A lysine on a loop, beside a strand carrying two consecutive glycines, was the landmark of the site on the target, a DUF4377 domain-containing protein from Pedobacter. The binder was an 81-residue miniprotein, so every residue numbered above 81 belongs to the target. All structures and outcomes here were predicted by computer, and none was tested experimentally.

Target sequence: MNKHMKKITSLLIALLTITQFAKATANSEIITMEIKEHQADCTGVGPMKCYLVKYKTSKDWEYFYSGFQKFKYQEGYRYKVQVKRTQLKNVPADASSYSYEVVKVLSKKKVKAEKADAKALAFLGKYSWKLLSINNQTITNGTATMNFDMKKRIVNGNTGCNGYGGSVQFTGKNKIAFSKVVSTQMACLDSNVEGEFLKLVSLANLTYDIADQTFNLYHNQKLVAIFGLVSK

Starting binder: MLSKEEIKEIVAIYLMIIDPKKAEALDKPDNYTVTFEPADESTKKKYPNARKMKIDYKDGSSYTFIVDFDTGEILEDTKKN

Predicted structure:
Amino acid sequence: MNKHMKKITSLLIALLTITQFAKATANSEIITMEIKEHQADCTGVGPMKCYLVKYKTSKDWEYFYSGFQKFKYQEGYRYKVQVKRTQLKNVPADASSYSYEVVKVLSKKKVKAEKADAKALAFLGKYSWKLLSINNQTITNGTATMNFDMKKRIVNGNTGCNGYGGSVQFTGKNKIAFSKVVSTQMACLDSNVEGEFLKLVSLANLTYDIADQTFNLYHNQKLVAIFGLVSK
Amino acid sequence: MLSKEEIKEIVAIYLMIIDPKKAEALDKPDNYTVTFEPADESTKKKYPNARKMKIDYKDGSSYTFIVDFDTGEILEDTKKN
Repeated sequence: MNKHMKKITSLLIALLTITQFAKATANSEIITMEIKEHQADCTGVGPMKCYLVKYKTSKDWEYFYSGFQKFKYQEGYRYKVQVKRTQLKNVPADASSYSYEVVKVLSKKKVKAEKADAKALAFLGKYSWKLLSINNQTITNGTATMNFDMKKRIVNGNTGCNGYGGSVQFTGKNKIAFSKVVSTQMACLDSNVEGEFLKLVSLANLTYDIADQTFNLYHNQKLVAIFGLVSK
Repeated sequence: MLSKEEIKEIVAIYLMIIDPKKAEALDKPDNYTVTFEPADESTKKKYPNARKMKIDYKDGSSYTFIVDFDTGEILEDTKKN
């Protein structure tokens, strides 16, 4: 290869350098997104809260593991936004390839949460409840009880052995959750429901209904406990 | 480790089981004070993050709880009139 190849090689290197700089200049687009009124628990590098979003073509809500710049999210509001999505250059392998900036809020609407029937909650609080069955086993002796203070959001009673108390939350149409459950620690008879009852009130994803003077608990849509009405 | 506020909530619920009148007194902040102190050395050997929570009431009575701040377990309760 003689003098002509060296000149051509130098020109080709200069052209590649110019085109490489030009490519780095156009890496953003405007997209429209919906942002759900509640964040969800998710797992990125570790446990975190994620937005739930829909793109124009989405059928269902999708986890969104990034943040939004220039955006003040308020829990309980459904947003429709225009977002400038910019592709980032030279990011670490474990970092997001994009940044997201809200350039316009197209709508912000408060979403009315589904609520429990107020009469049903008043009925739960008016009476005491005794455990009739748990995990398909009828209770024949030493049963657990529940009493609801709807003003203080407290549940208390007997585990079938010990006194107990805790916090209770009623959310959505028929969701119930117990938390901060404590009990006394007396020695129990060998045949008692305490262990099963305390496990029941520790479960996530409980729902309830009230039918024919029974209060019924479901775990992942399966009936797990039936309580009967008693006077306070 | 649970926060002091979380421990106060747990103790209030437990107190409602064992002494409802003293638990009800906690509805009025002017009627009591709460202090936290280290647990004794023998307790800390088994429960390194246990602490004393003392509730002093306006009438001069008190409750003391030994609580494991890792779990919220109430290890001991003592009433003083």

At the start, the binder's first helix supplied most of the interface. Glu9 formed a salt bridge with that lysine, Lys180, and Ile10 packed against it. Ile13 covered the glycine pair, Gly165 and Gly166, while Tyr14, Met16 and Ile17 met the surrounding surface. From the second helix, Asp27 paired with the target's Lys152.

## Variant 1: I13L

With I13L, the binder was predicted to bind more tightly, and this variant became the running best. Leu13 still covered the target's glycine pair but exchanged a contact with Val182 for one with Ile154. Leucine branches farther from the backbone than isoleucine, which may have suited this flat patch.

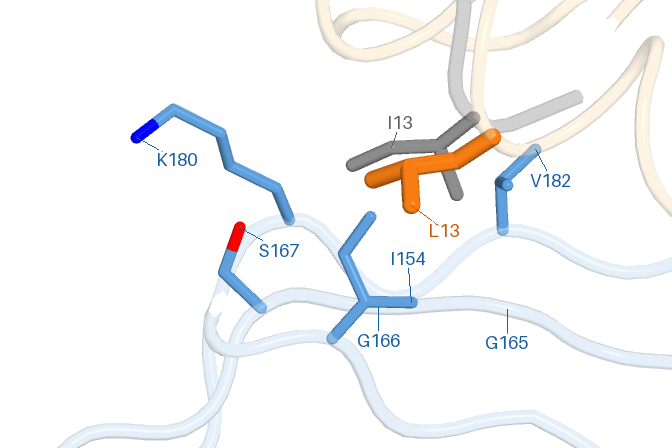
I13L beside the target's Ile154, Gly165, Gly166 and Val182, with the old side chain in gray, the new one in orange and target residues in blue. Dashes in these pictures mark polar contacts in a single prediction; the description keeps to bonds found in a majority of the models.

## Variant 2: L13R

Predicted binding was far weaker after L13R. Leu13 had rested on Ile154 and the glycines, whereas the arginine variant could not be placed reliably on the target. A long, positively charged side chain was probably hard to bury there, especially near Lys180. Leucine stayed.

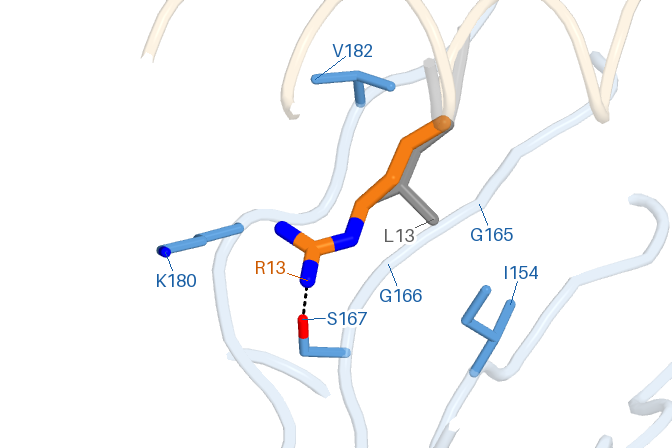
L13R with the target's Ile154, Gly165, Gly166 and Lys180.

## Variant 3: E6D and M16N

Together, E6D and M16N were computed to be favorable, and both were carried forward. On the first helix, Glu6 had only grazed the target's Lys180, but the shorter Asp6 packed against it and formed a salt bridge. Met16 had by now only faint contact with Ile154 and Asn156, and Asn16 kept just the latter. The salt bridge offered a plausible explanation, although neither edit was tried alone.

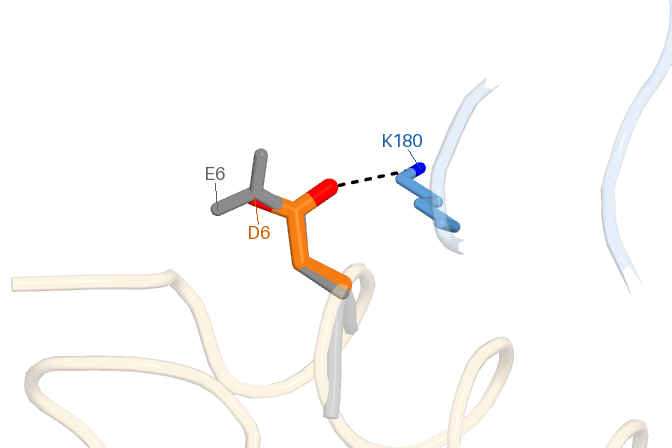
E6D next to the target's Lys180.

## Variant 4: L13K

The L13K variant was predicted to bind much more weakly than the running best and was set aside. Leucine's packing on Ile154 and the glycines gave way to a complex with no dependable arrangement. As with arginine, the likely difficulty was a positive charge on a largely nonpolar patch.

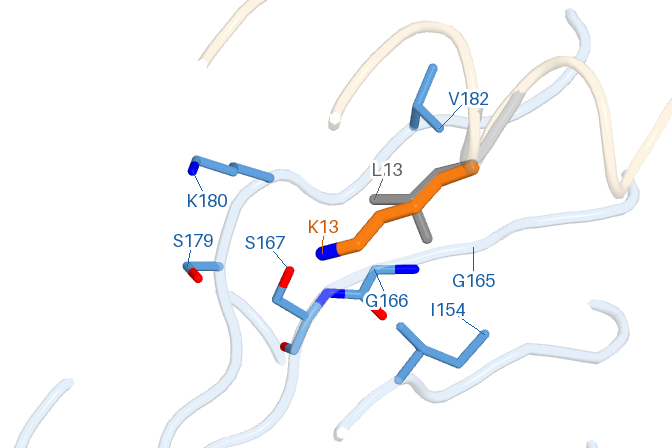
L13K, overlaid on the earlier design's pose, with the target's Ile154, Gly165, Gly166 and Lys180.

## Variant 5: E73H and I74P

Two edits in a binder loop, E73H and I74P, strengthened predicted binding and entered the running best. Glu73 had brushed the target's Gln185, while His73 made no lasting contact. Pro74, unlike Ile74, packed against Val182, as did the binder's Ile10. Proline restricts the backbone and may have settled the loop, but its effect could not be separated from that of E73H.

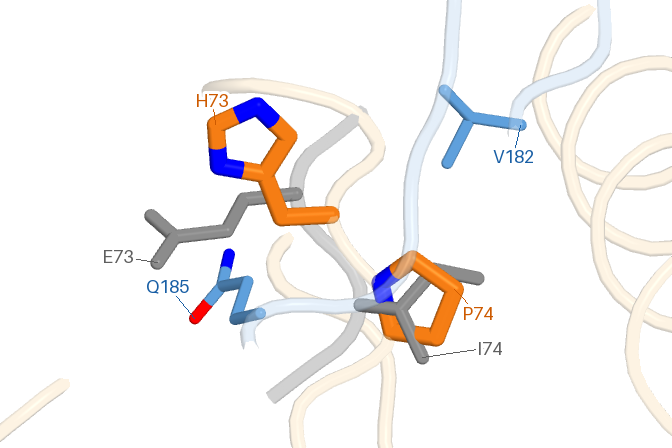
I74P and E73H with the target's Val182 and Gln185.

## Variant 6: I17T

I17T was computed to be strongly unfavorable and was dropped. Ile17, on the first helix, had lain against the target's strand at Gly163 and Tyr164, and with threonine the binder's placement became uncertain. Threonine is similarly branched but smaller and polar, which suggested that this spot needed nonpolar bulk.

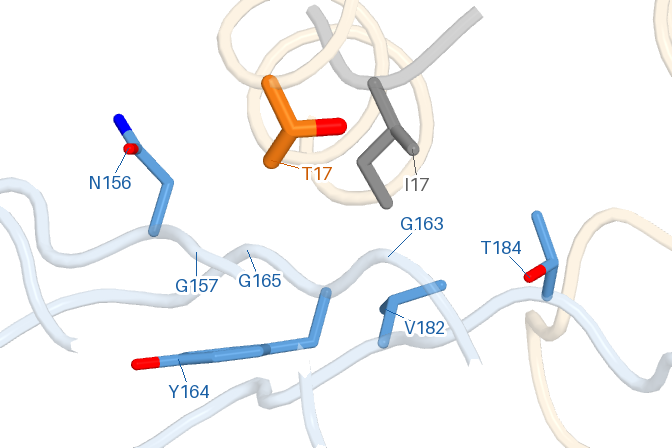
I17T near the target's Gly163, Tyr164, Gly165 and Val182.

## Variant 7: L13I and D27G

Combining L13I with D27G made predicted binding far weaker, so neither was kept. Ile13 shifted back from Ile154 to Val182, and Gly27 lost the salt bridge to Lys152. A new hydrogen bond from the binder's Glu9 to Ser167 did not compensate. Isoleucine had already fared worse than leucine, and glycine may have added to the cost by removing a charge and loosening the second helix.

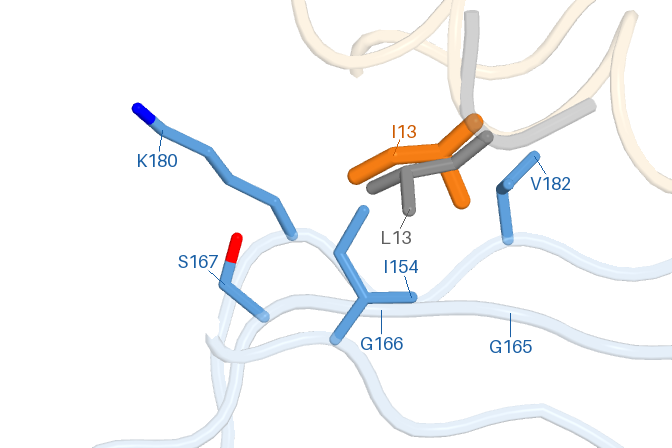
L13I with the target's Ile154, Gly165, Gly166 and Val182.

## Variant 8: L13H

L13H gave stronger predicted binding and a new running best. His13 retained leucine's contacts with Ile154 and the glycines, reached Lys180, and hydrogen-bonded to both the backbone and the side chain of Ser167. Elsewhere on the binder, Glu9 also bonded to Ser167, while Pro74 lost its contact with Val182. Histidine's flat, usually neutral ring could presumably lie over the glycines and offer polar atoms without the full charge of arginine or lysine.

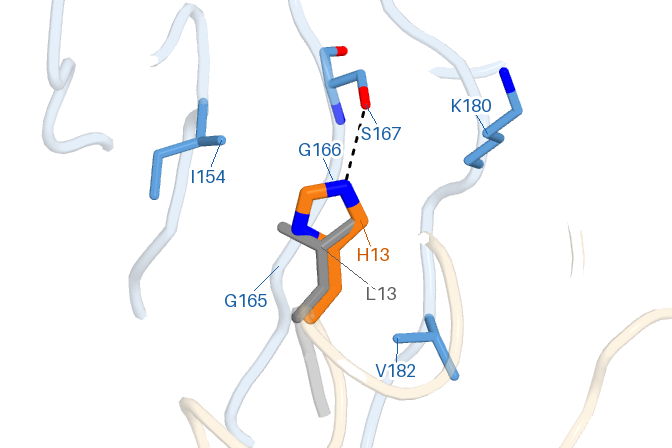
L13H among the target's Ile154, Gly165, Gly166, Ser167 and Lys180.

## Variant 9: N16H

Predicted binding was essentially unchanged by N16H, and the running best kept Asn16. Histidine packed against the target's Asn156, which asparagine had only skimmed, and the binder's Pro74 regained Val182. These added contacts brought no evident benefit, for reasons that were unclear.

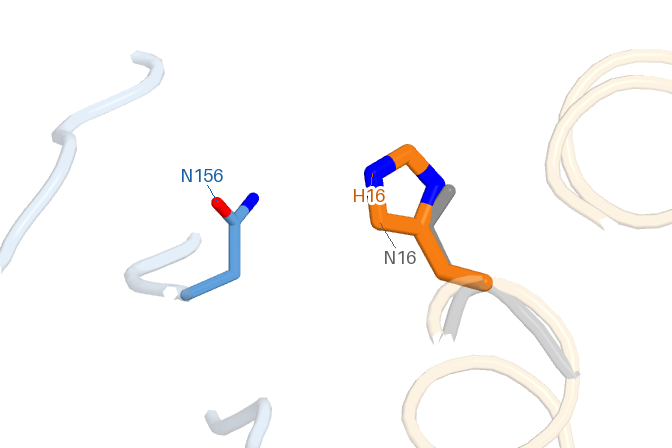
N16H beside the target's Asn156.

## Variant 10: D6Q

With D6Q, the binder was predicted to bind far more weakly, and Asp6 was retained. Aspartate had formed a salt bridge with the target's Lys180, but no well-defined complex emerged with glutamine. The new side chain was both neutral and longer, so charge and fit could each have mattered.

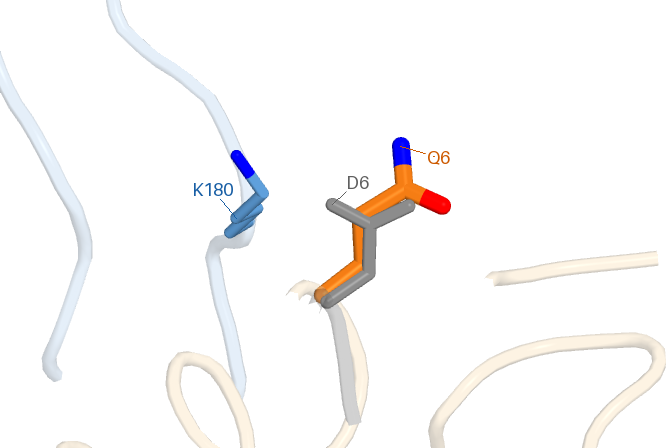
D6Q, superimposed on the earlier design's pose, with the target's Lys180.

## Variant 11: D6Y and E9K

The pair D6Y and E9K was computed to be highly unfavorable and was discarded. Both original residues had formed salt bridges with the target's Lys180, and Glu9 had also bonded to Ser167. The variant found no convincing position on the target. Removing both acids and setting one lysine near another probably turned attraction into repulsion.

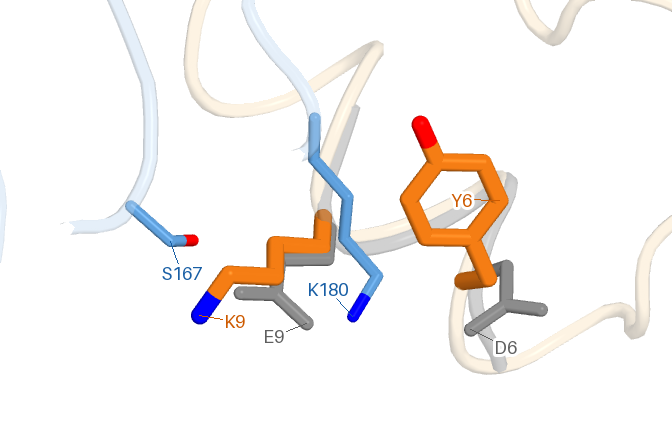
D6Y and E9K, overlaid on the earlier design's pose, with the target's Ser167 and Lys180.

## Variant 12: I18P

I18P sharply weakened predicted binding and was not adopted. Ile18 had made only glancing contact with the target's Thr184, yet proline left the whole binding arrangement in doubt. So small a contact hardly explained the loss. More likely, proline, which lacks a backbone amide hydrogen, disrupted the first helix.

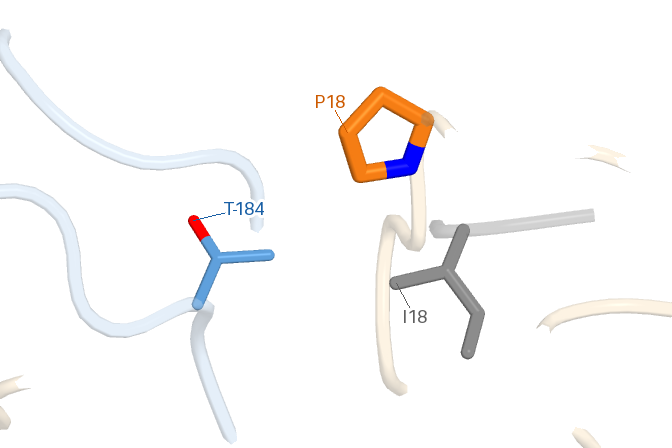
I18P near the target's Thr184.

## Variant 13: E9R and I18T

Much weaker binding was predicted for E9R with I18T, leaving the running best as it was. Glu9 had engaged the target's Ser167 and Lys180, and Ile18 had lightly touched Thr184, but the variant could not be positioned with confidence. Charge reversal beside Lys180 was a plausible cause, though threonine's lower preference for helices may also have contributed.

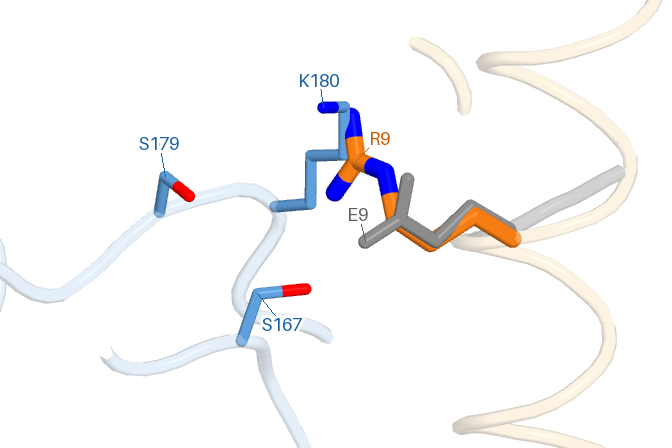
E9R, superimposed on the earlier design's pose, with the target's Ser167, Ser179 and Lys180.

## Variant 14: D6E and H13I

Restoring two starting residues through D6E and H13I was computed to be very unfavorable, and both edits were rejected. Glu6 kept the negative charge but lost its hold on Lys180. Ile13 covered only the glycines, giving up Ile154, Lys180 and the hydrogen bonds to Ser167. The binder's Glu9 also lost Ser167, and Tyr14 and Ile17 lost Ser183, although Ile17 gained Gly165. Side-chain length and hydrogen bonding may therefore both have counted.

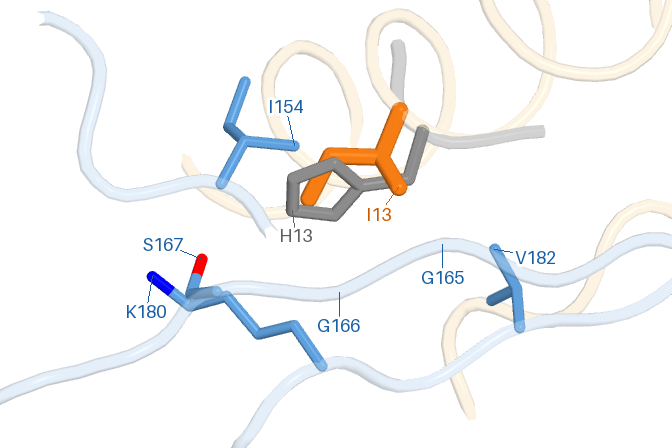
H13I with the target's Ile154, Gly165, Gly166, Ser167 and Lys180.

## Variant 15: Y14T and D27Y

The variant carrying Y14T and D27Y was predicted to bind far more weakly and was not kept. Tyr14 had spanned the target's Val182, Ser183 and Thr184, whereas the small Thr14 scarcely reached Val182. Tyr27 lay against Lys152 but could not form aspartate's salt bridge. The binder's Glu24 took over that pairing, and Ile10 lost Val182. Reduced packing on this target loop may have been costly, but the two edits were not separated.

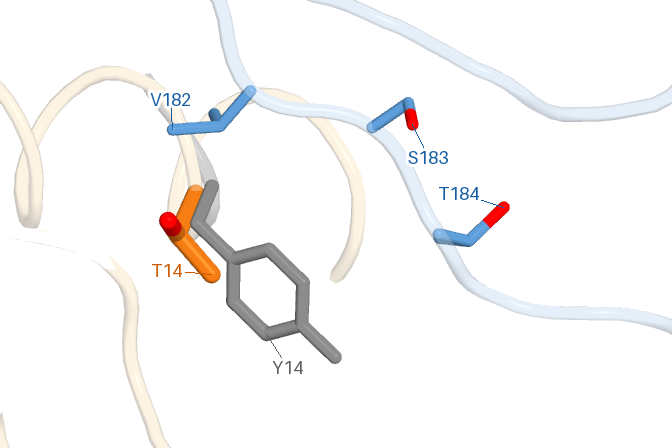
Y14T beside the target's Val182, Ser183 and Thr184.

## What the target wants from a binder

The best design overall was variant 8, which differed from the start by E6D, I13H, M16N, E73H and I74P. It was predicted to bind far more tightly than the starting binder, with a confidently modelled interface.

Final binder: MLSKEDIKEIVAHYLNIIDPKKAEALDKPDNYTVTFEPADESTKKKYPNARKMKIDYKDGSSYTFIVDFDTGHPLEDTKKN

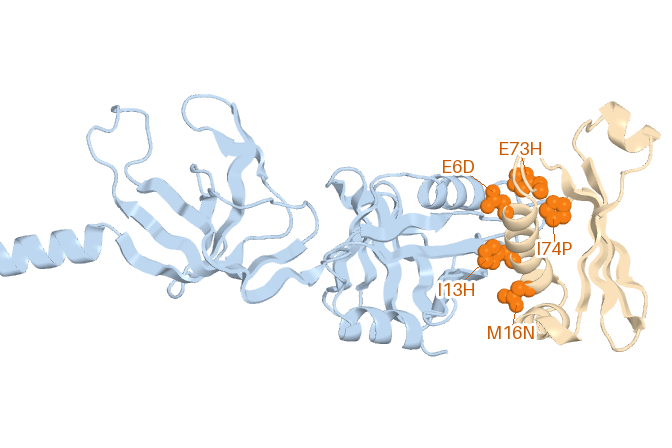
The final complex, with the target in pale blue, the binder in pale orange and side chains that differ from the start as orange spheres.

The predictions favored an intact first helix with acidic residues facing the target's Lys180: a short aspartate at binder position 6 and a glutamate at 9. At position 13 they favored histidine, which covered the glycine pair and hydrogen-bonded to Ser167, followed by leucine. Nonpolar isoleucine was preferred to threonine at 17, over Gly163 and Tyr164. A large aromatic at 14, across Val182 to Thr184, and an acid at 27, opposite Lys152, also appeared useful, though only paired edits supported this. Ile10 packed against Lys180 and Val182 but was never varied, and position 16 accepted asparagine or histidine.

The predictions argued against positive charge at binder positions 9 and 13, loss of the aspartate at 6, small polar side chains at 14 and 17, and proline within the first helix.